# Varying a minibinder against a DUF1127 protein

The target is a DUF1127 domain-containing protein from Rhodobacterales.

Target sequence: MTATRSHSRLDVFLEAGRRFLQQKRADAQEAIARYKVYSATKAELSSLSDRSLRDLGIPRSSIRRLALEAAYGL

Starting binder: SDEDDEIPLKIIIDIRFIKVIDYALRLLEKMKKNEESEESKEELRRLISGGMELLENAPYEEKGEFIKRYKRIFKNLARKYGIDLPDDFDV

The two are predicted to dock like this:
Amino acid sequence: MTATRSHSRLDVFLEAGRRFLQQKRADAQEAIARYKVYSATKAELSSLSDRSLRDLGIPRSSIRRLALEAAYGL
Amino acid sequence: SDEDDEIPLKIIIDIRFIKVIDYALRLLEKMKKNEESEESKEELRRLISGGMELLENAPYEEKGEFIKRYKRIFKNLARKYGIDLPDDFDV
């Protein structure tokens, strides 16, 4: 195993920078996944007829709120 | 809260910053292994200057913890290679 020694302040900050970058990539991937859930849920509910929404007890004015809740827990 | 059209924009902004940081770190790793190239130093100087301008012009609401880390990395790179910073950044 090659040891990465912190023998300069630049080395320390390079290592910290790569860990930060990895975290931000994971955060971006989660944000994309959440948006896909929101977009898909909104599209599915919006495609229903007024009769179908009434049968489900969902007002059309509530579709965006329900999609936000599904994606982000709001 | 209605953010349907703004969510993709925030994601794009985050990815843009991630790409700039990634490029800067890769360039510095290359220079650390071989420090004597004047062309690499000039490329890094231009990257730091452009990245600093990007940070100065970013919306404050988009400047969370990753922007603070980003500024620190650029500040340390500028110090290492004797590159002038337009102003002192603190996170």

All structures here are models, and the effects on binding are estimates that no experiment has tested.

## Along the binder's first helix

What does K32H/I73T/L77R do to the starting binder, whose Lys32 forms a salt bridge with target Asp11, while Ile73 grazes target Phe13 and Leu77 makes no regular contact?

Computed binding goes down, and the model cannot place the variant reliably. Histidine is shorter than lysine and mostly uncharged, so the salt bridge probably suffers, though the other mutations may contribute. The starting design remains the template.

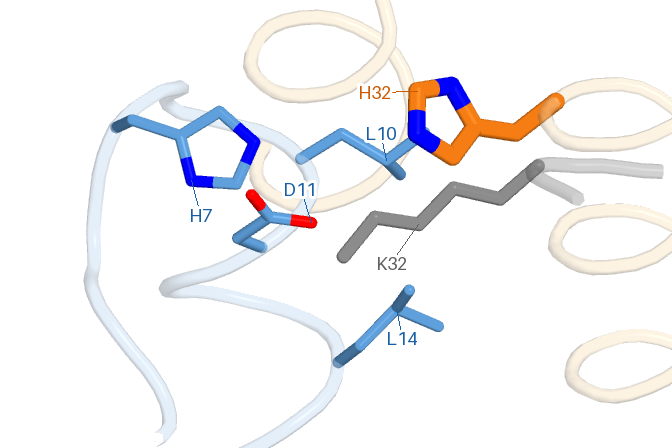
K32H is laid onto the earlier pose beside target His7, Leu10, Asp11 and Leu14, with the old side chain gray, the new one orange and the target blue. Here and below, any dashes link polar atoms that lie close in one sampled model; the discussion ignores those that don't recur across predictions.

What about I15L, where binder Ile15 has no consistent partner on the target?

This mutation is computed to be favorable and becomes part of the template. Leu15 brushes target Ala28, and binder Phe66 gains contact with target Phe13. Leucine branches farther from the backbone and suits helices better than isoleucine, which may explain more than that light touch does.

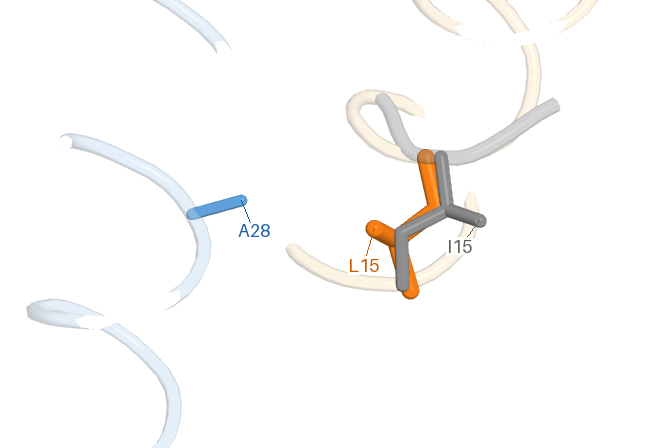
I15L is shown beside target Ala28.

How does I11Y/K32L/E62Y fare, given that binder Ile11 rests against target Ala31, Ile32 and Tyr35, Lys32 meets target His7, Leu10 and Asp11, and Glu62 pairs with target Lys24?

It is strongly disfavored by the calculation, with no dependable binding arrangement. Two salt bridges lose their binder charges, and tyrosine may be too large for the space by target Ala31. These effects cannot be separated.

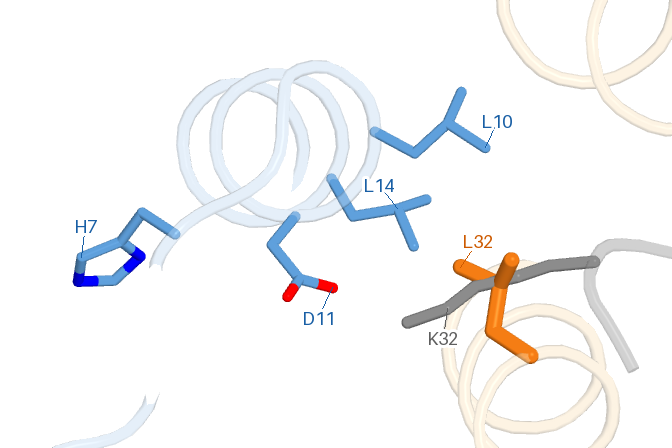
K32L is shown with target His7, Leu10, Asp11 and Leu14.

What happens with I7T/L15P/E62R, which replaces the binder's Ile7 against target Tyr35 and Tyr72, Leu15 near target Ala28, and Glu62 opposite target Lys24?

Computed binding falls sharply, and the placement is uncertain. Each mutation is a plausible cause: threonine offers the tyrosines less nonpolar surface, proline disrupts helices, and arginine would face another positive charge.

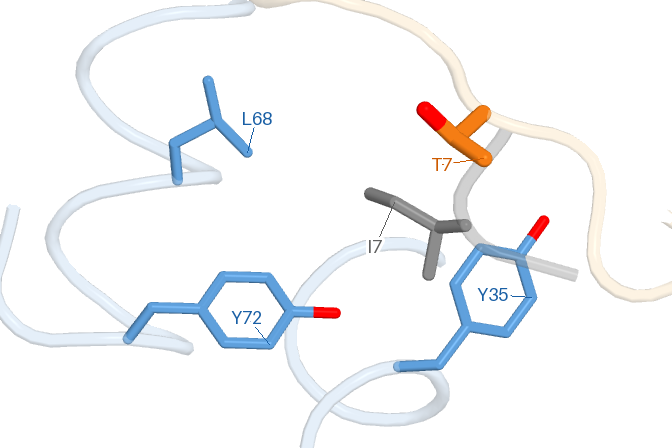
I7T is overlaid on the earlier pose with target Tyr35, Leu68 and Tyr72.

And I7M/L15Q/L85I, which alters the same Ile7 and Leu15 along with binder Leu85, a loop residue with no regular target contact?

The combination is computed to be highly unfavorable and yields no trustworthy complex. Flexible methionine may fit the tyrosines less snugly, and glutamine puts a polar group near the methyl of target Ala28. Neither is tested alone.

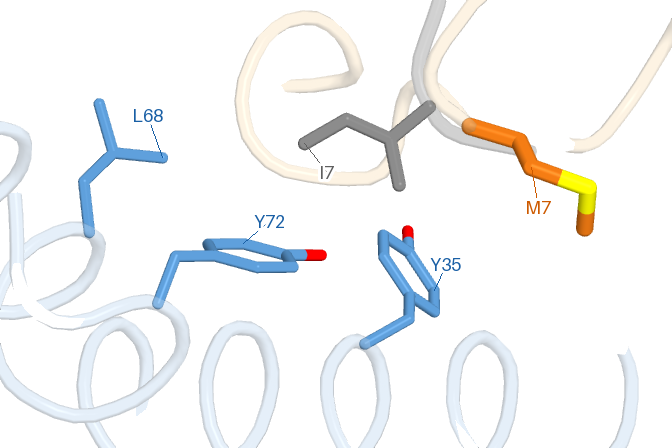
I7M is overlaid on the earlier pose with target Tyr35, Leu68 and Tyr72.

What is the effect of L25F, where binder Leu25 lies against target Gly17 and Arg18?

This single mutation sends computed binding far down and leaves the binder's position unresolved. Glycine has no side chain, so it lets a neighboring helix approach closely. Leucine probably matches that shallow hollow, whereas a rigid ring may push the helices apart.

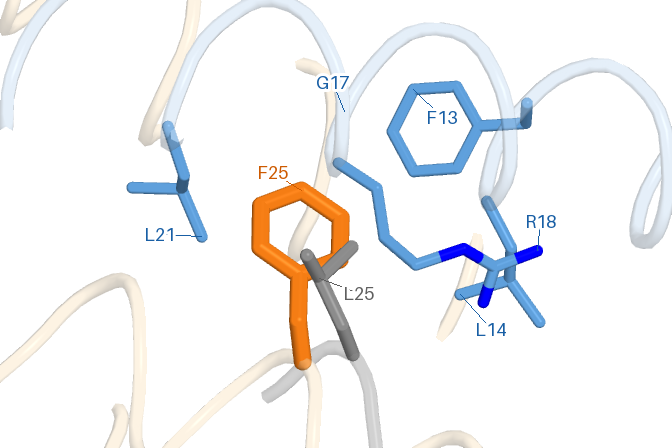
L25F is shown among target Phe13, Leu14, Gly17, Arg18 and Leu21.

## Charged positions and their neighbors

What comes of D4A/K32S/E62A, when binder Asp4 hydrogen-bonds to target Tyr38 and pairs with target Lys42 and Arg64, and binder Lys32 and Glu62 pair with target Asp11 and Lys24?

The calculation disfavors it. Ala4 still touches Tyr38 and Ser32 touches target Leu10, but the salt bridges and hydrogen bond at these positions disappear. The binder shifts, and its Phe66 trades target Phe13 for Lys24. The lost charge pairs likely matter collectively.

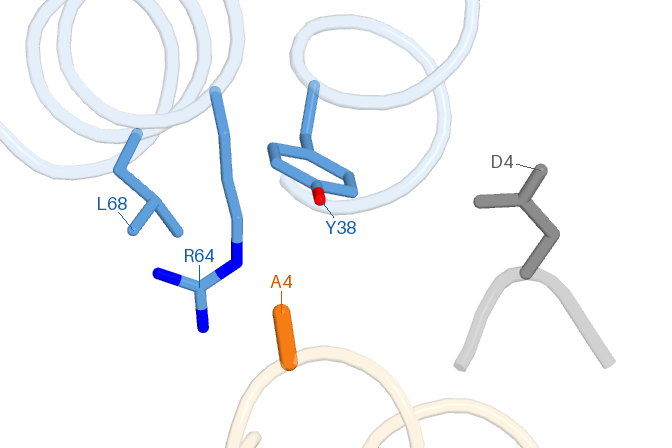
D4A is shown with target Tyr38, Arg64 and Leu68, the old binder laid onto the new pose.

How does K32R/R69A/Y70F compare, changing Lys32 by target Asp11 together with binder Arg69 and Tyr70, both against target Phe13?

Computed binding is essentially unchanged, and the template stays as it is. Arg32 retains the Asp11 salt bridge and the Leu10 contact, suggesting that either long, positive side chain can serve. Ala69 meets target Phe20, while Phe70 no longer holds against the target, so the original Phe13 contacts appear dispensable.

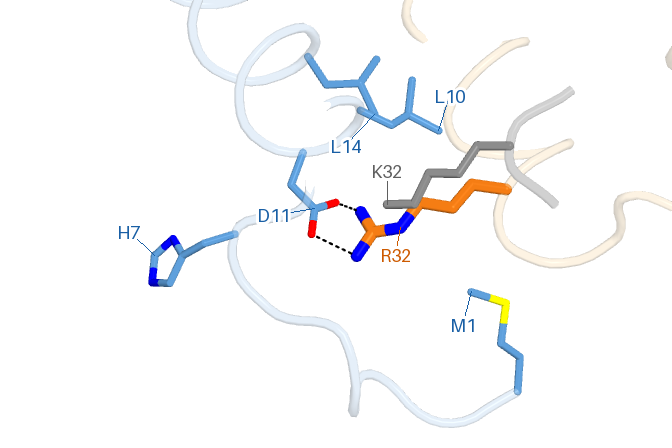
K32R is shown with target Met1, His7, Leu10, Asp11 and Leu14.

What follows from I7W/P8F/D22R, given that binder Ile7 and Pro8 both touch target Tyr35, and Asp22 touches target Leu21 while pairing with target Arg25?

The variant is heavily disfavored by the calculation and finds no reliable fit. Arg22 would turn attraction to Arg25 into repulsion, and two adjacent aromatic rings could crowd Tyr35. Either might account for the result.

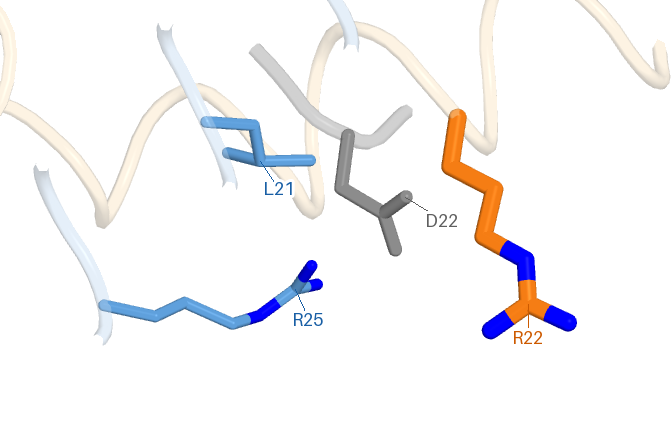
D22R is overlaid on the earlier pose with target Leu21 and Arg25.

Where does D22E/E29P/E62Q lead, altering the binder's Asp22 by target Arg25, Glu29 at the edge of target Leu14, and Glu62 by target Lys24?

Computed binding drops steeply, with no clear docking arrangement. Proline lacks the backbone NH needed for helical hydrogen bonding and may distort the first helix. Glutamine also removes the charge facing Lys24, and Glu22 lengthens the side chain facing Arg25.

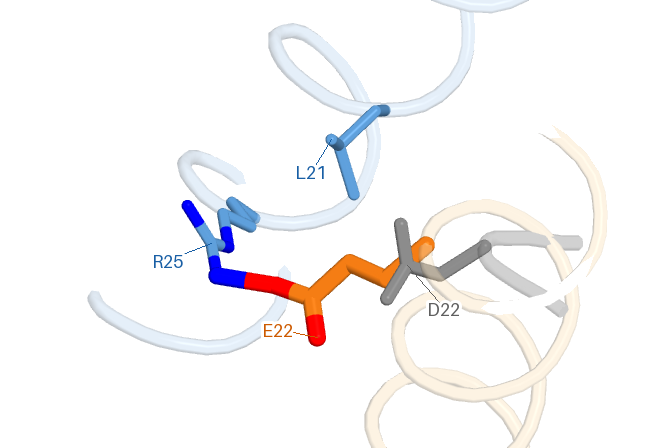
D22E is shown with target Leu21 and Arg25.

What about E3G/L15F/E29K, where binder Glu3 forms a salt bridge with target Arg64, and Leu15 and Glu29 lightly touch target Ala28 and Leu14?

It is computed to be very unfavorable, and the modeled placement is doubtful. Glycine gives up the charge pair, phenylalanine may crowd Ala28, and Lys29 could repel target Arg18, which Glu29 pairs with in the starting design.

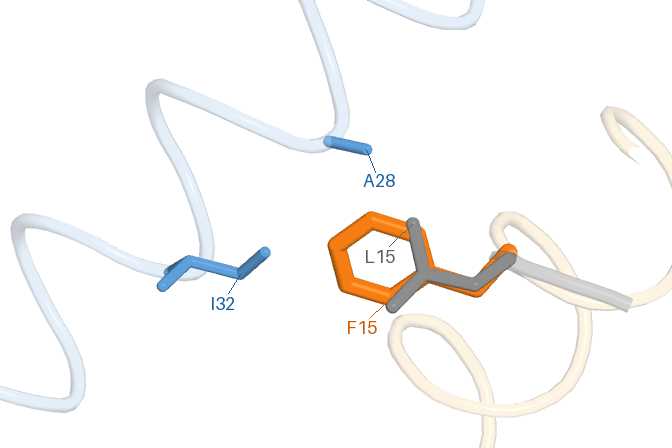
L15F is shown with target Ala28 and Ile32.

What does D22E do alone, replacing the aspartate that touches target Leu21 and pairs with Arg25?

Computed binding goes down, and the complex is again poorly defined. The charge is preserved, so the extra methylene probably spoils the fit. The loss is smaller than with D22E/E29P/E62Q, suggesting that the other two mutations together add a penalty.

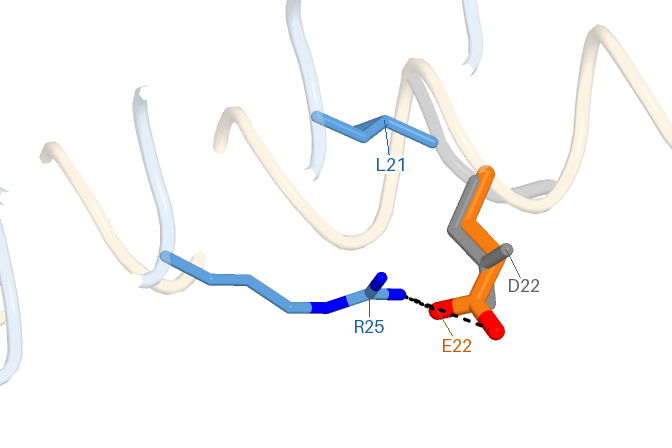
D22E is shown facing target Leu21 and Arg25.

## Contacts around target Leu10, Phe13, Leu14 and Tyr35

How does L25V/E29V/E62D turn out, with binder Leu25 over target Gly17 and Arg18, Glu29 beside target Leu14, and Glu62 paired with target Lys24?

The calculation strongly disfavors it and gives no secure placement. Valine may underfill the hollow that phenylalanine seemed to overfill. However, two valines could also weaken the helix, and Asp62 may fall short of Lys24.

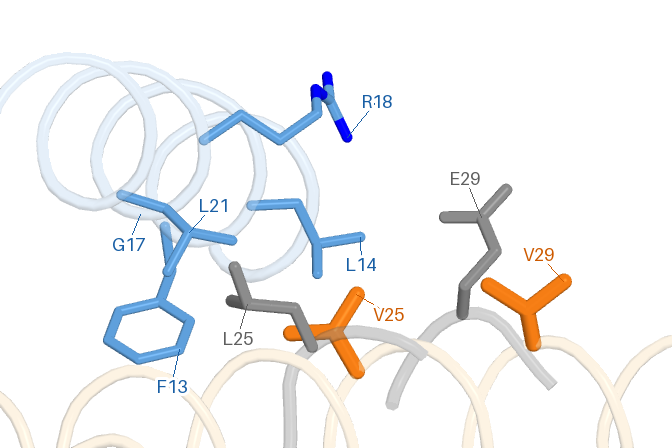
L25V and E29V are overlaid on the earlier pose with target Phe13, Leu14, Gly17, Arg18 and Leu21.

What results from P8K/R69E/K80I, where binder Pro8 touches target Tyr35, Arg69 touches target Phe13, and Lys80 has no consistent target partner?

Computed binding goes up substantially, and all three mutations join the template. Lys8 keeps the Tyr35 contact, while neither Glu69 nor Ile80 regularly meets the target. Binder Leu15 settles against target Ala28, and binder Lys41 and Arg45 reach target Leu10 and Phe13, although some contacts with target Arg18, Phe20 and Leu21 fade.

Replacing proline may steady the first helix, but P8F brought no gain in its combination. The direct contacts do not explain the improvement, and no single mutation can be credited.

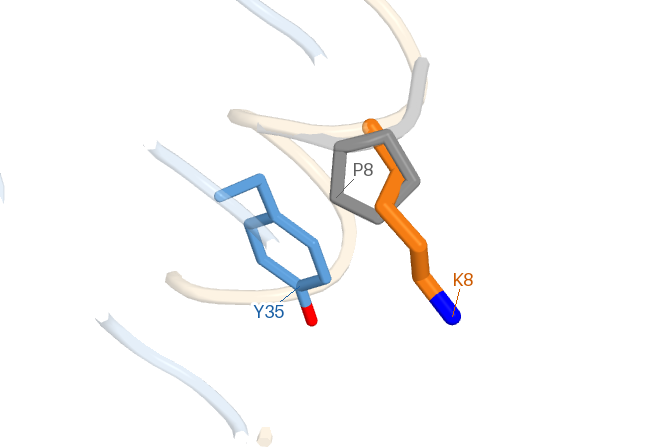
P8K is shown beside target Tyr35.

What happens on making L28A in this template, where binder Leu28 nestles among target Leu10, Phe13 and Leu14?

The mutation is computed to be unfavorable. Ala28 only skims Leu14, and binder Lys41 and Arg45 lose their contacts with Leu10 and Phe13, respectively. New contacts form elsewhere, but they apparently cannot make up for leaving this hydrophobic patch underfilled.

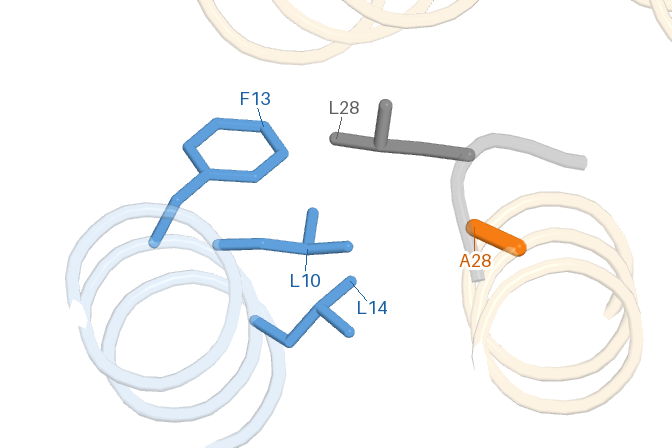
L28A is shown with target Leu10, Phe13 and Leu14.

And I11L/K32R/R45I, where binder Ile11 meets target Ala31 and Ile32, Lys32 meets target Leu10 and Asp11, and Arg45 lies across target Leu10 and Phe13?

Computed binding declines markedly. Leu11 keeps Ala31 but loses Ile32, Ile45 falls out of contact, and binder Arg26 now lies near the like-charged target Arg25. Arg32 preserves its salt bridge and adds target Leu14. Since K32R appeared earlier in a neutral variant, I11L and R45I are the likelier causes.

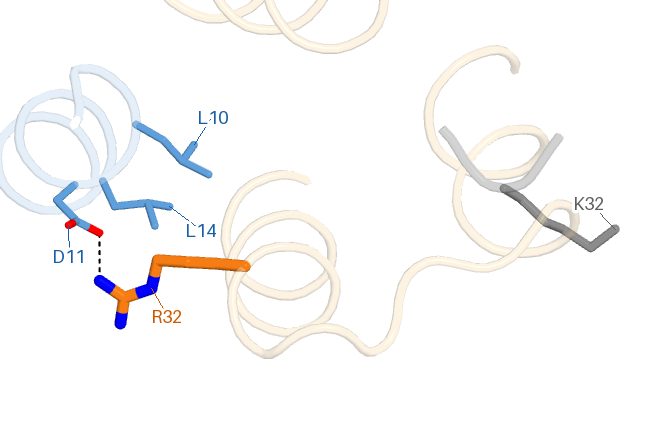
K32R is shown with target Leu10, Asp11 and Leu14, the old binder laid onto the new pose.

## What the target wants from a binder

The best design carries P8K/I15L/R69E/K80I. It is computed to be far more favorable than the start, with a confidently modeled interface.

Its sequence is: SDEDDEIKLKIIIDLRFIKVIDYALRLLEKMKKNEESEESKEELRRLISGGMELLENAPYEEKGEFIKEYKRIFKNLARIYGIDLPDDFDV

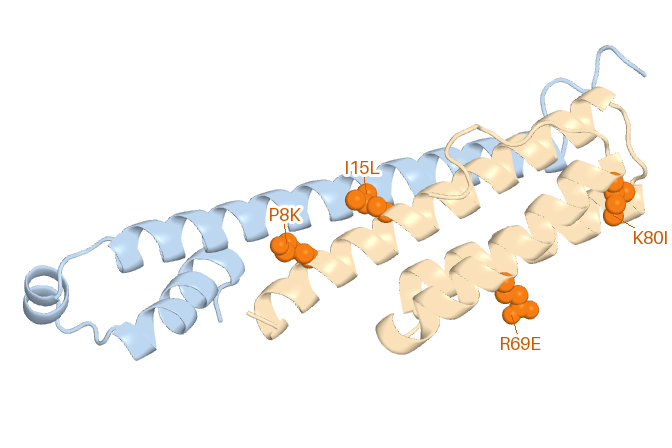
The whole complex shows the target in pale blue, the binder in pale orange, and side chains that differ from the start as orange spheres.

The predictions favor a long binder helix with closely fitted aliphatic side chains. Single mutations support leucine at position 15 by target Ala28, at 25 over target Gly17, and at 28 against target Leu10, Phe13 and Leu14. Combined mutations suggest keeping Ile7 by target Tyr35 and Ile11 by target Ala31 and Ile32. On the binder's second helix, Arg45, Ile48, Met52 and Leu55 cover the target's Leu10, Phe13 and Phe20 between them, though only Arg45 was varied.

The models also favor complementary charges. Binder Glu3 and Asp4 face target Arg64, with Asp4 also reaching Lys42. Binder Asp22, Glu29 and Glu56 pair with target Arg25, Arg18 and Lys24, respectively. Aspartate is preferred over glutamate at position 22, while lysine or arginine appears acceptable at 32, opposite target Asp11.

The calculations argue against an aromatic ring at position 25 and a small side chain at 28. Less directly, they discourage proline within the first helix, bulky rings at its close contacts, and removing or reversing the charges that pair with the target.